# Designing a nanobody against a UL30 family ribosomal protein

The target is a UL30 family ribosomal protein from Candidatus Parvarchaeota.

Target sequence: MEKICAVRIRSIIRANASVRRAVVALNLKKQNNCVILDKNPAIIGLLRQSEGVVTYGELNKETAAKLIGRALKQRGKKVEDLNAFIDSFFEGNAKLQDIGLKNLFRMHPPRGGFGRKGKSVPFKAGGSIGYRKEKINELLNRMM

Starting nanobody, numbered sequentially rather than by an antibody scheme: EVQLVESGGGLVQAGGSLRLSCVASGISFENSVIAWYRQPPGNERDWVATIFGSSPKYADSVKGRFTVSRDNAKNTLYLQMNSLEPEDTATYYCWDLRFQIWGQGTLVTVSS

A model of the two together, with the target as the first chain:
């Protein structure tokens, strides 16, 4: 099962109501917060609706392990076998709740900043917002 | 504590109908993304339907047969399943995006 990670990277103060509702539904009320999502058409619809303030892409297992491991450490939690949990999580057989985590990952601003054209331009045009495919993993690693 | 409780599953003949319910506690369904998933015996979990506000979306395999709706006053999500087929046999789960939690599931069996 494919997983998506989404990060809110811009302010929503000047965003319209439709964008604000999508951001709230995705649990991205704070800038630099990240969530892990199942890849399905409804979730993609919300991400497209919020792409002016959110960037997202396909999360790989290595990055997921780093995100989840970091969150566990921050909360003083431990998992007997993190790799086994990650495998089950990607299969849809395990949930973050099972290891005492919520679907909310607070991140730092990325080391090295965002794309050359800043945060108001789509990733595919050399900026930062919207769909970035597997490049979301590189960004997340710089935000840890 | 956030909990989701599914109900309404059972045995039904092919071509029949069934209505599933998911009651939530500890969260408000208003402004939430809530979904139905199903896990056929011996298979992985499949997405069935999602609702956000009054905007439902459906997997291709259930379009035209299944209808998702919600009642915010009762904090309840519904799945109306019509024209059921043996391939719809599965444990059906309610799911919340924000907390990424599942209910315990309700078994639907569709016999020939």
């Amino acid at each position: 099962m494919e997983k998506i990670c989404a990060v809110r990277i811009r302010s929503i103060i000047r965003a319209n109501a439709s964008v604000r509702r999508a951001v709230v539904a995705l649990n991205l009320k704070k800038q630099n917060n990240c969530v892990i999502l199942d890849k399905n058409p409804a979730i993609i619809g919300l991400l497209r609706q919020s792409e002016g303030v959110v960037t997202y892409g396909e999360l790989n297992k290595e990055t997921a392990a780093k995100l989840i491991g970091r969150a566990l450490k921050q909360r003083g939690k431990k998992v007997e076998d993190l790799n086994a949990f990650i495998d089950s999580f990607f299969e849809g057989n395990a949930k973050l709740q099972d290891i005492g985590l919520k679907n909310l990952f607070r991140m730092h601003p990325p080391r090295g900043g965002f794309g050359r054209k800043g945060k108001s331009v789509p990733f595919k045009a050399g900026g930062s917002i919207g769909y970035r495919k597997e490049k979301i993993n590189e960004l997340l690693n710089r935000m840890m | 504590e956030v909990q989701l409780v599914e109900s309404g599953g059972g045995l039904v003949q092919a071509g029949g109908s069934l209505r599933l319910s998911c009651v939530a506690s500890g969260i408000s369904f208003e402004n939430s993304v809530i979904a139905w998933y199903r896990q056929p015996p011996g298979n992985e979990r499949d997405w069935v339907a999602t609702i956000f506000g009054s905007s439902p979306k459906y997997a291709d395999s259930v379009k035209g047969r299944f209808t998702v709706s919600r009642d915010n006053a009762k904090n309840t999500l519904y799945l109306q399943m019509n024209s059921l087929e043996p391939e719809d046999t599965a444990t059906y789960y309610c799911w919340d995006l924000r907390f990424q939690i599942w209910g315990q599931g309700t078994l639907v069996t569709v016999s020939s």

All structures and binding effects here are computed predictions; none are measurements.

## CDR2 and CDR3 against the target's helices

Binder F52, in CDR2, rests against target R21, A25 and L46, while binder L97, in CDR3, meets target L26, L37 and I43. Does F52->Y/L97->T raise binding?

Prediction: It doesn't; it lowers it, and no reliable pose emerges. Both changes bring hydroxyl groups to a largely nonpolar surface, which may be costly.

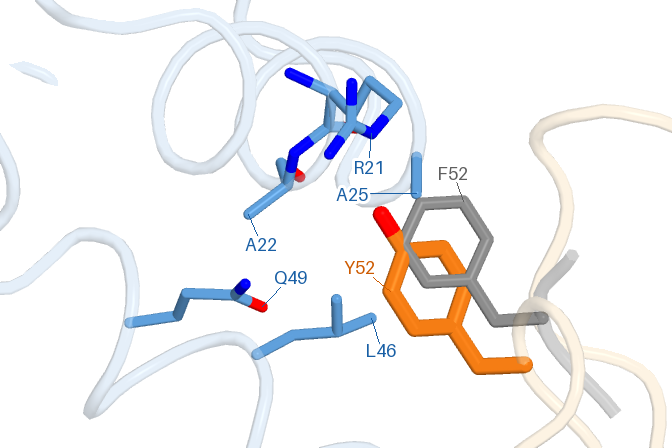
F52->Y is shown with the old side chain in gray, the new one in orange, and target R21, A25 and L46 in blue. Dashes in these pictures mark polar contacts in a single prediction; a bond that most other predictions lack is treated as absent in the text.

In the binder's CDR3, R98 touches target N27 and I101 touches target Q97. Which binds more tightly, R98->D/I101->V or the running best?

Prediction: The running best does. The variant cannot be placed with confidence. Shortening both side chains may remove useful packing, though the charge reversal could also matter.

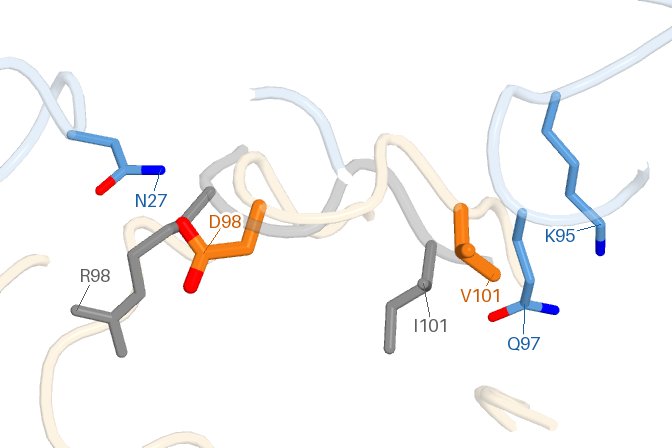
R98->D/I101->V is shown with target N27, K95 and Q97.

Binder G53 and S55, in CDR2, make no lasting contact with the target. Would ordering G53->L/S55->Q give you a better binder?

Prediction: Yes, a better binder, and it becomes the running best. L53 grazes target R21, while Q55 stays free. Replacing glycine may steady the loop, but the contacts explain little.

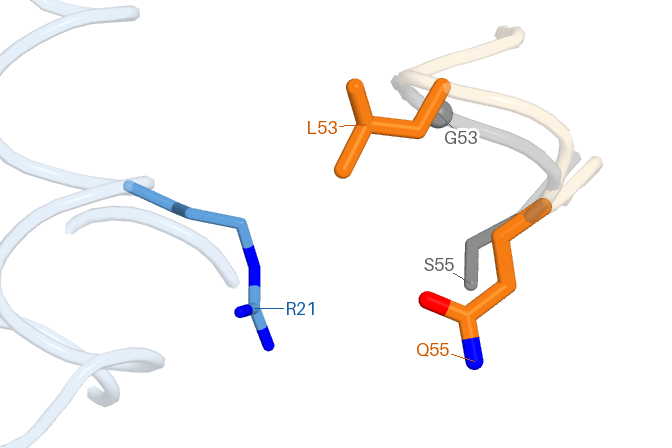
G53->L/S55->Q is shown with target R21.

Binder F52 lies on target R21, A25 and L46. In CDR3, F99 brushes target N103 and I101 meets target Q97. Does F52->R/F99->Y/I101->V strengthen binding?

Prediction: It doesn't; it weakens it greatly, leaving no dependable pose. Putting a charge beside target R21 is a plausible cause, though the other changes may contribute.

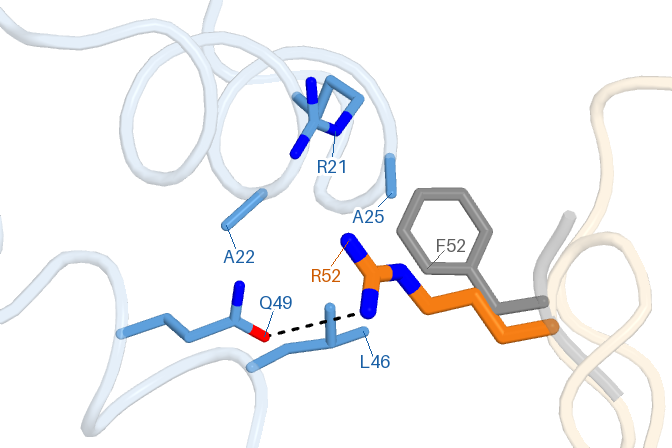
F52->R is shown with target R21, A25 and L46.

Binder F52 and F99 start from those same contacts, and L97 sits against target L26 and L37. Which binds more tightly, F52->L/L97->I/F99->P or the running best?

Prediction: The running best, by far. The variant's placement is uncertain. All three side chains stay nonpolar, so shape probably matters, whether through the lost rings, the altered branching or proline's constraint on the backbone.

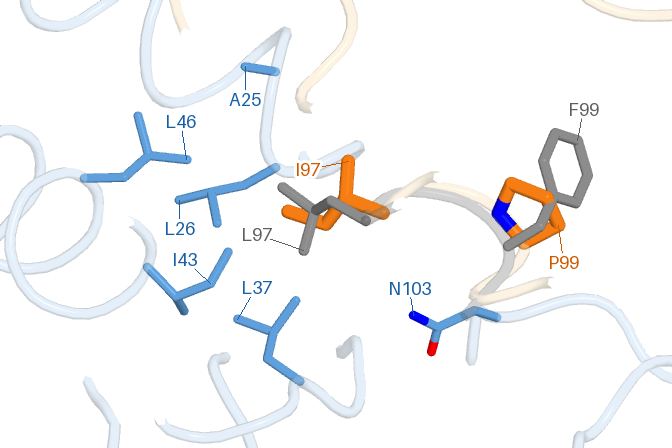
L97->I/F99->P is shown with target L26, L37 and N103.

## CDR3 beside the target's strand

Binder Q100, in CDR3, hydrogen bonds to the backbone of target I36 and leans on target N103. Would Q100->S give you a better binder?

Prediction: No, a worse one. S100 keeps only the N103 contact. Backbone hydrogen bonds form elsewhere, but binder V33 leaves target L46 and binder F52 leaves target R21. Serine seems too short to reach the strand in this pose.

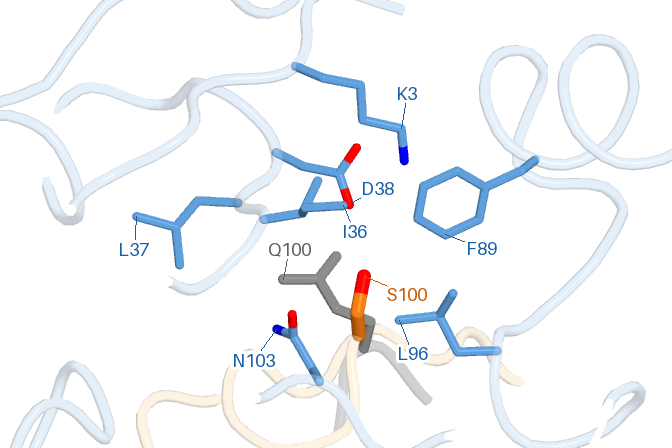
Q100->S is shown with target I36 and N103.

Start again from binder Q100 and its contacts with target I36 and N103. Does Q100->Y raise binding?

Prediction: It does, greatly, and this design becomes the running best. Y100 hydrogen bonds to target K3 and D38 and nestles against them and target I36, L37, F89 and N103. The ring probably fills space that glutamine leaves open, while its hydroxyl suits the charged neighbours.

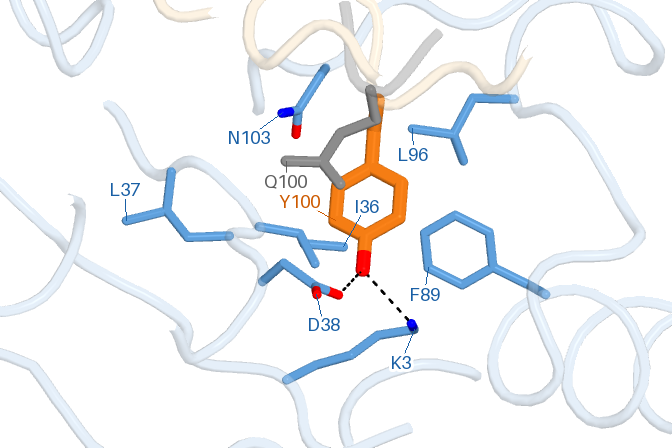
Q100->Y is shown with target K3, I36, D38 and F89.

Binder Y100 now occupies that site. Nearby, L97 touches target L26 and L37 and makes a backbone hydrogen bond with target N103, while I101 meets target K95. Which binds more tightly, L97->T/Y100->I/I101->S or the running best?

Prediction: The running best, by a wide margin. T97 touches only target I43, and I100 keeps target I36, F89 and N103 but loses both hydrogen bonds. New bonds, including one from S101 to target Q97, apparently cannot make up for the lost contacts.

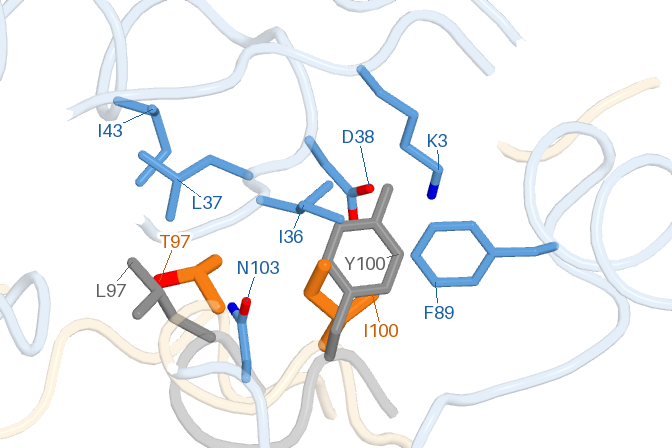
L97->T/Y100->I is shown with target I36, L37, I43 and F89.

## CDR1 and the surface around target A42

Binder S28 and F29, in CDR1, have no steady partner on the target. Would ordering S28->T/F29->L get you a better binder?

Prediction: Yes, and both changes carry forward. Neither new residue engages the target, and binder Y100 even loses its hydrogen bond to target D38. The contacts do not explain this gain.

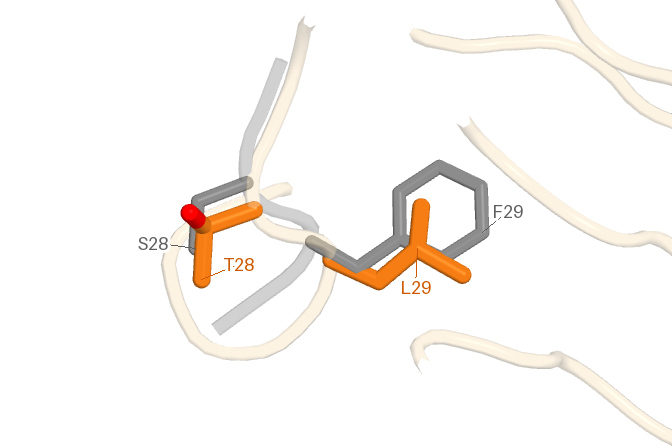
S28->T/F29->L is shown with no target residue close enough to draw.

Binder T50, in CDR2, touches target A42, and W95, in CDR3, lies against target D38 and I43. Does T50->M/W95->N improve binding?

Prediction: It doesn't; binding falls sharply. M50 still touches A42, but N95 makes no stable contact, and binder L97 loses target L26. Removing tryptophan's broad ring may leave a gap, or methionine may crowd its site.

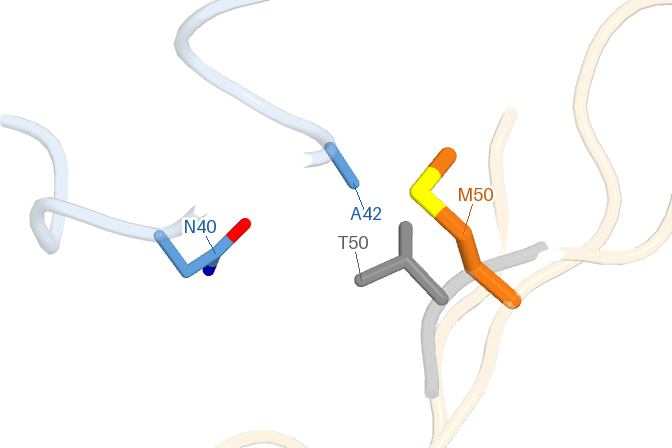
T50->M is shown with target N40 and A42.

In the binder's CDR2, S54 has no regular contact and K57 rests on target A42. Which binds more tightly, S54->K/K57->W or the running best?

Prediction: Neither; they look equivalent, so the running best stays. K54 remains free, and W57 reaches target L46 as well as A42. Losses elsewhere, including the hydrogen bond from binder Y37 to target N40, may cancel the added packing.

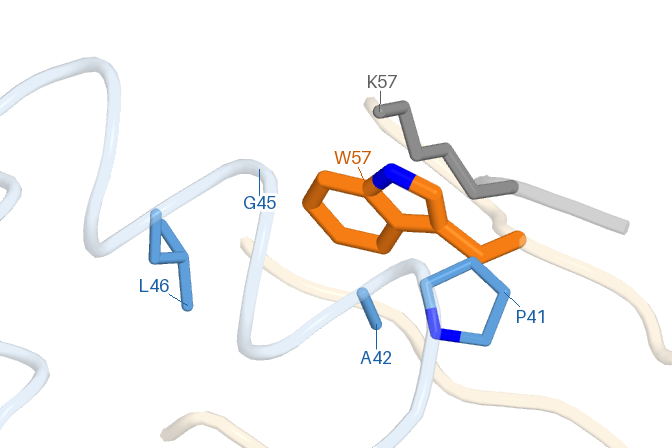
K57->W is shown with target P41, A42 and L46.

Binder T50 meets target A42, F52 meets target A25, and W95 meets target D38 and I43. Would T50->N/F52->E/W95->I be a better binder?

Prediction: No, a far worse one, without a trustworthy pose. Losing two aromatic rings and adding a charge probably spoils the fit against the nonpolar helix faces.

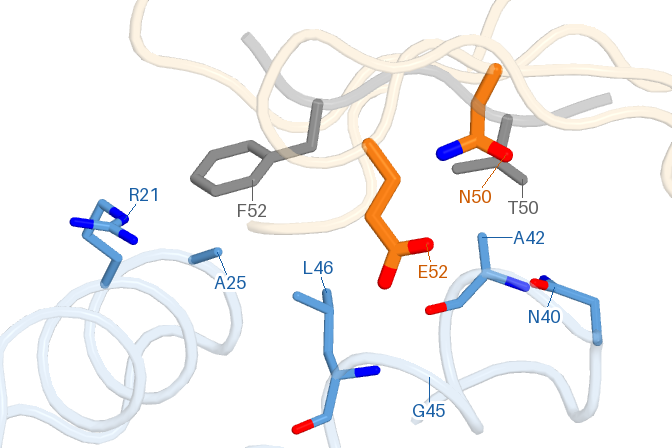
T50->N/F52->E is shown with target R21, A25, A42 and L46.

## Across the strand and helices

Binder T50 touches target A42, and R98 skims target N27 and N103. Binder Y100 hydrogen bonds to target K3 and fills the site beside the strand. Does T50->L/R98->H/Y100->Q raise binding?

Prediction: It doesn't; it lowers it greatly. The pose shifts, with L50 still on A42 and H98 hydrogen bonding to target N27 and the V24 backbone. Q100 bonds to target N103 and the I36 backbone. These bonds may not repay the loss of tyrosine's packing, but no single change can be blamed.

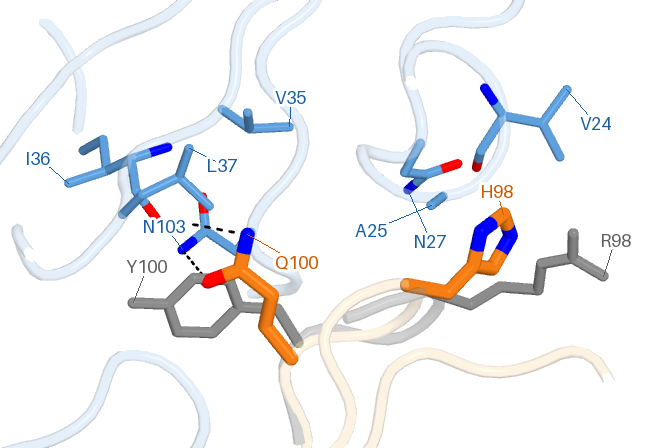
R98->H/Y100->Q is shown with target V24, N27, I36 and N103, the old binder laid onto the new pose.

Binder F52 rests on target A25, and Y100 spans the site from target K3 to N103. Which binds more tightly, F52->L/Y100->F or the running best?

Prediction: The running best, by a long way. L52 trades target A25 for A42 and L46. F100 still touches target K3, L37, D38 and F89, but loses I36, N103 and the hydrogen bond to K3. The missing hydroxyl, the missing ring at position 52, or both could be responsible.

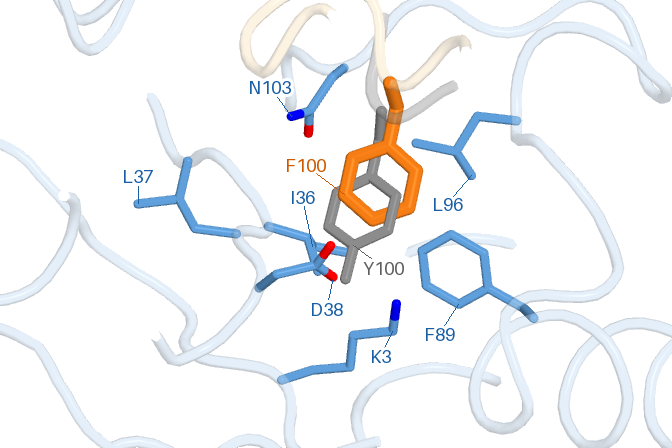
Y100->F is shown with target K3, L37, D38 and F89.

Binder N31, in CDR1, has no steady contact, K57 touches target A42, and Y100 lies along the target's strand, bonded to K3. Would ordering N31->D/K57->W/Y100->D give you a better binder?

Prediction: Yes, a better binder, which becomes the running best. D31 grazes target A25, W57 covers target P41 and A42, and D100 touches only target N103. The pose shifts: in the binder's framework, Q39 gains a hydrogen bond to target N93 and E44 meets target E91, while Y37 loses its bond to target N40. This arrangement may reduce the need for tyrosine, though the three changes cannot be credited separately.

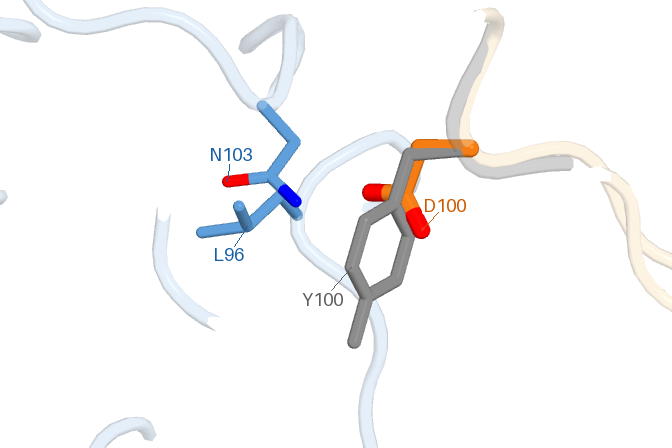
Y100->D is shown with target L96 and N103, the old binder laid onto the new pose.

## The CDR1 and CDR2 edge

Binder L53 now rests against target R21. Does L53->I raise binding?

Prediction: It doesn't; binding is flat, and leucine stays. I53 also touches R21, suggesting that this contact tolerates either branching pattern.

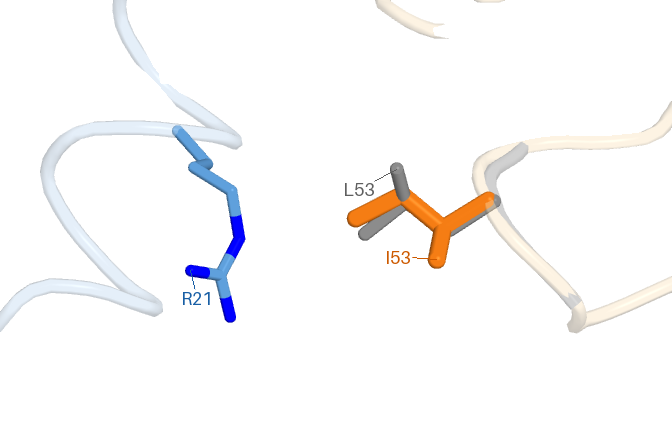
L53->I is shown with target R21.

Binder S32, in CDR1, makes no persistent contact. Which binds more tightly, S32->R or the running best?

Prediction: Neither; they look equivalent, and serine stays. R32 finds no steady target partner either, which probably explains why its charge matters little.

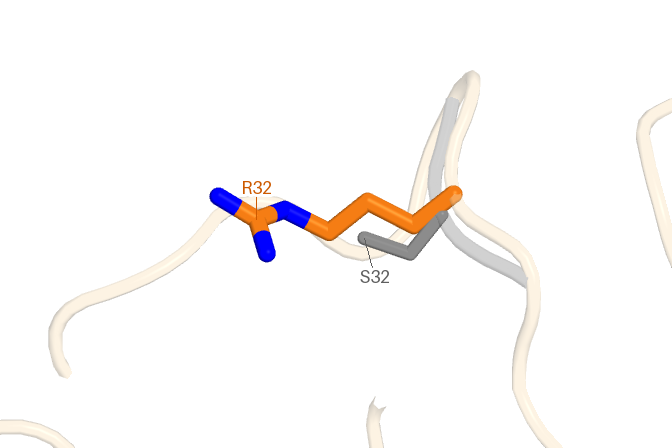
S32->R is shown with no target residue close enough to draw.

## The whole interface

The overall best design carries S28->T/F29->L/N31->D/G53->L/S55->Q/K57->W/Q100->D. It is predicted to bind far better than the start, and its interface is modelled with confidence.

Final sequence: EVQLVESGGGLVQAGGSLRLSCVASGITLEDSVIAWYRQPPGNERDWVATIFLSQPWYADSVKGRFTVSRDNAKNTLYLQMNSLEPEDTATYYCWDLRFDIWGQGTLVTVSS

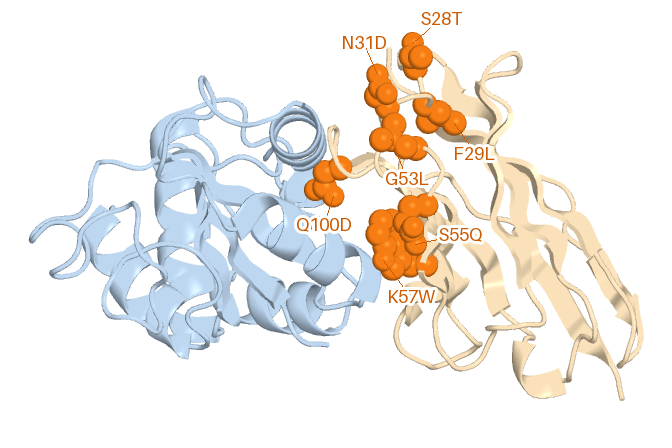
The final complex is shown with the target in pale blue, the binder in pale orange, and side chains that differ from the start as orange spheres.

The predictions favor nonpolar and aromatic side chains against the target's helices. Binder F52 covers target R21, A22, A25 and L46, supported by binder V33 and by leucine or isoleucine at 53. Binder L97 meets target L26 and L37. Binder W47, T50 and W57 cover target N40 to A42, though W57 is never tested alone.

Around this core, the predictions favor polar groups that can hydrogen bond. Binder Y37, Q39 and R45 bond to target D38, N93 and the G92 backbone, respectively, and binder R98 makes a backbone hydrogen bond with target N27.

The preference at binder position 100 seems to depend on the pose. Tyrosine gives a large predicted gain on its own and serine a loss, while aspartate succeeds alongside D31 and W57 in a shifted pose.

The predictions argue against polar or charged replacements for binder F52 and L97, and even nonpolar swaps there appear in weaker designs. Designs that alter binder T50, W95, R98, F99 or I101 also fare worse. All of these changes come in combinations, so the evidence on each position is indirect. Overall, the predictions favor preserving the packed core over trading it for extra hydrogen bonds.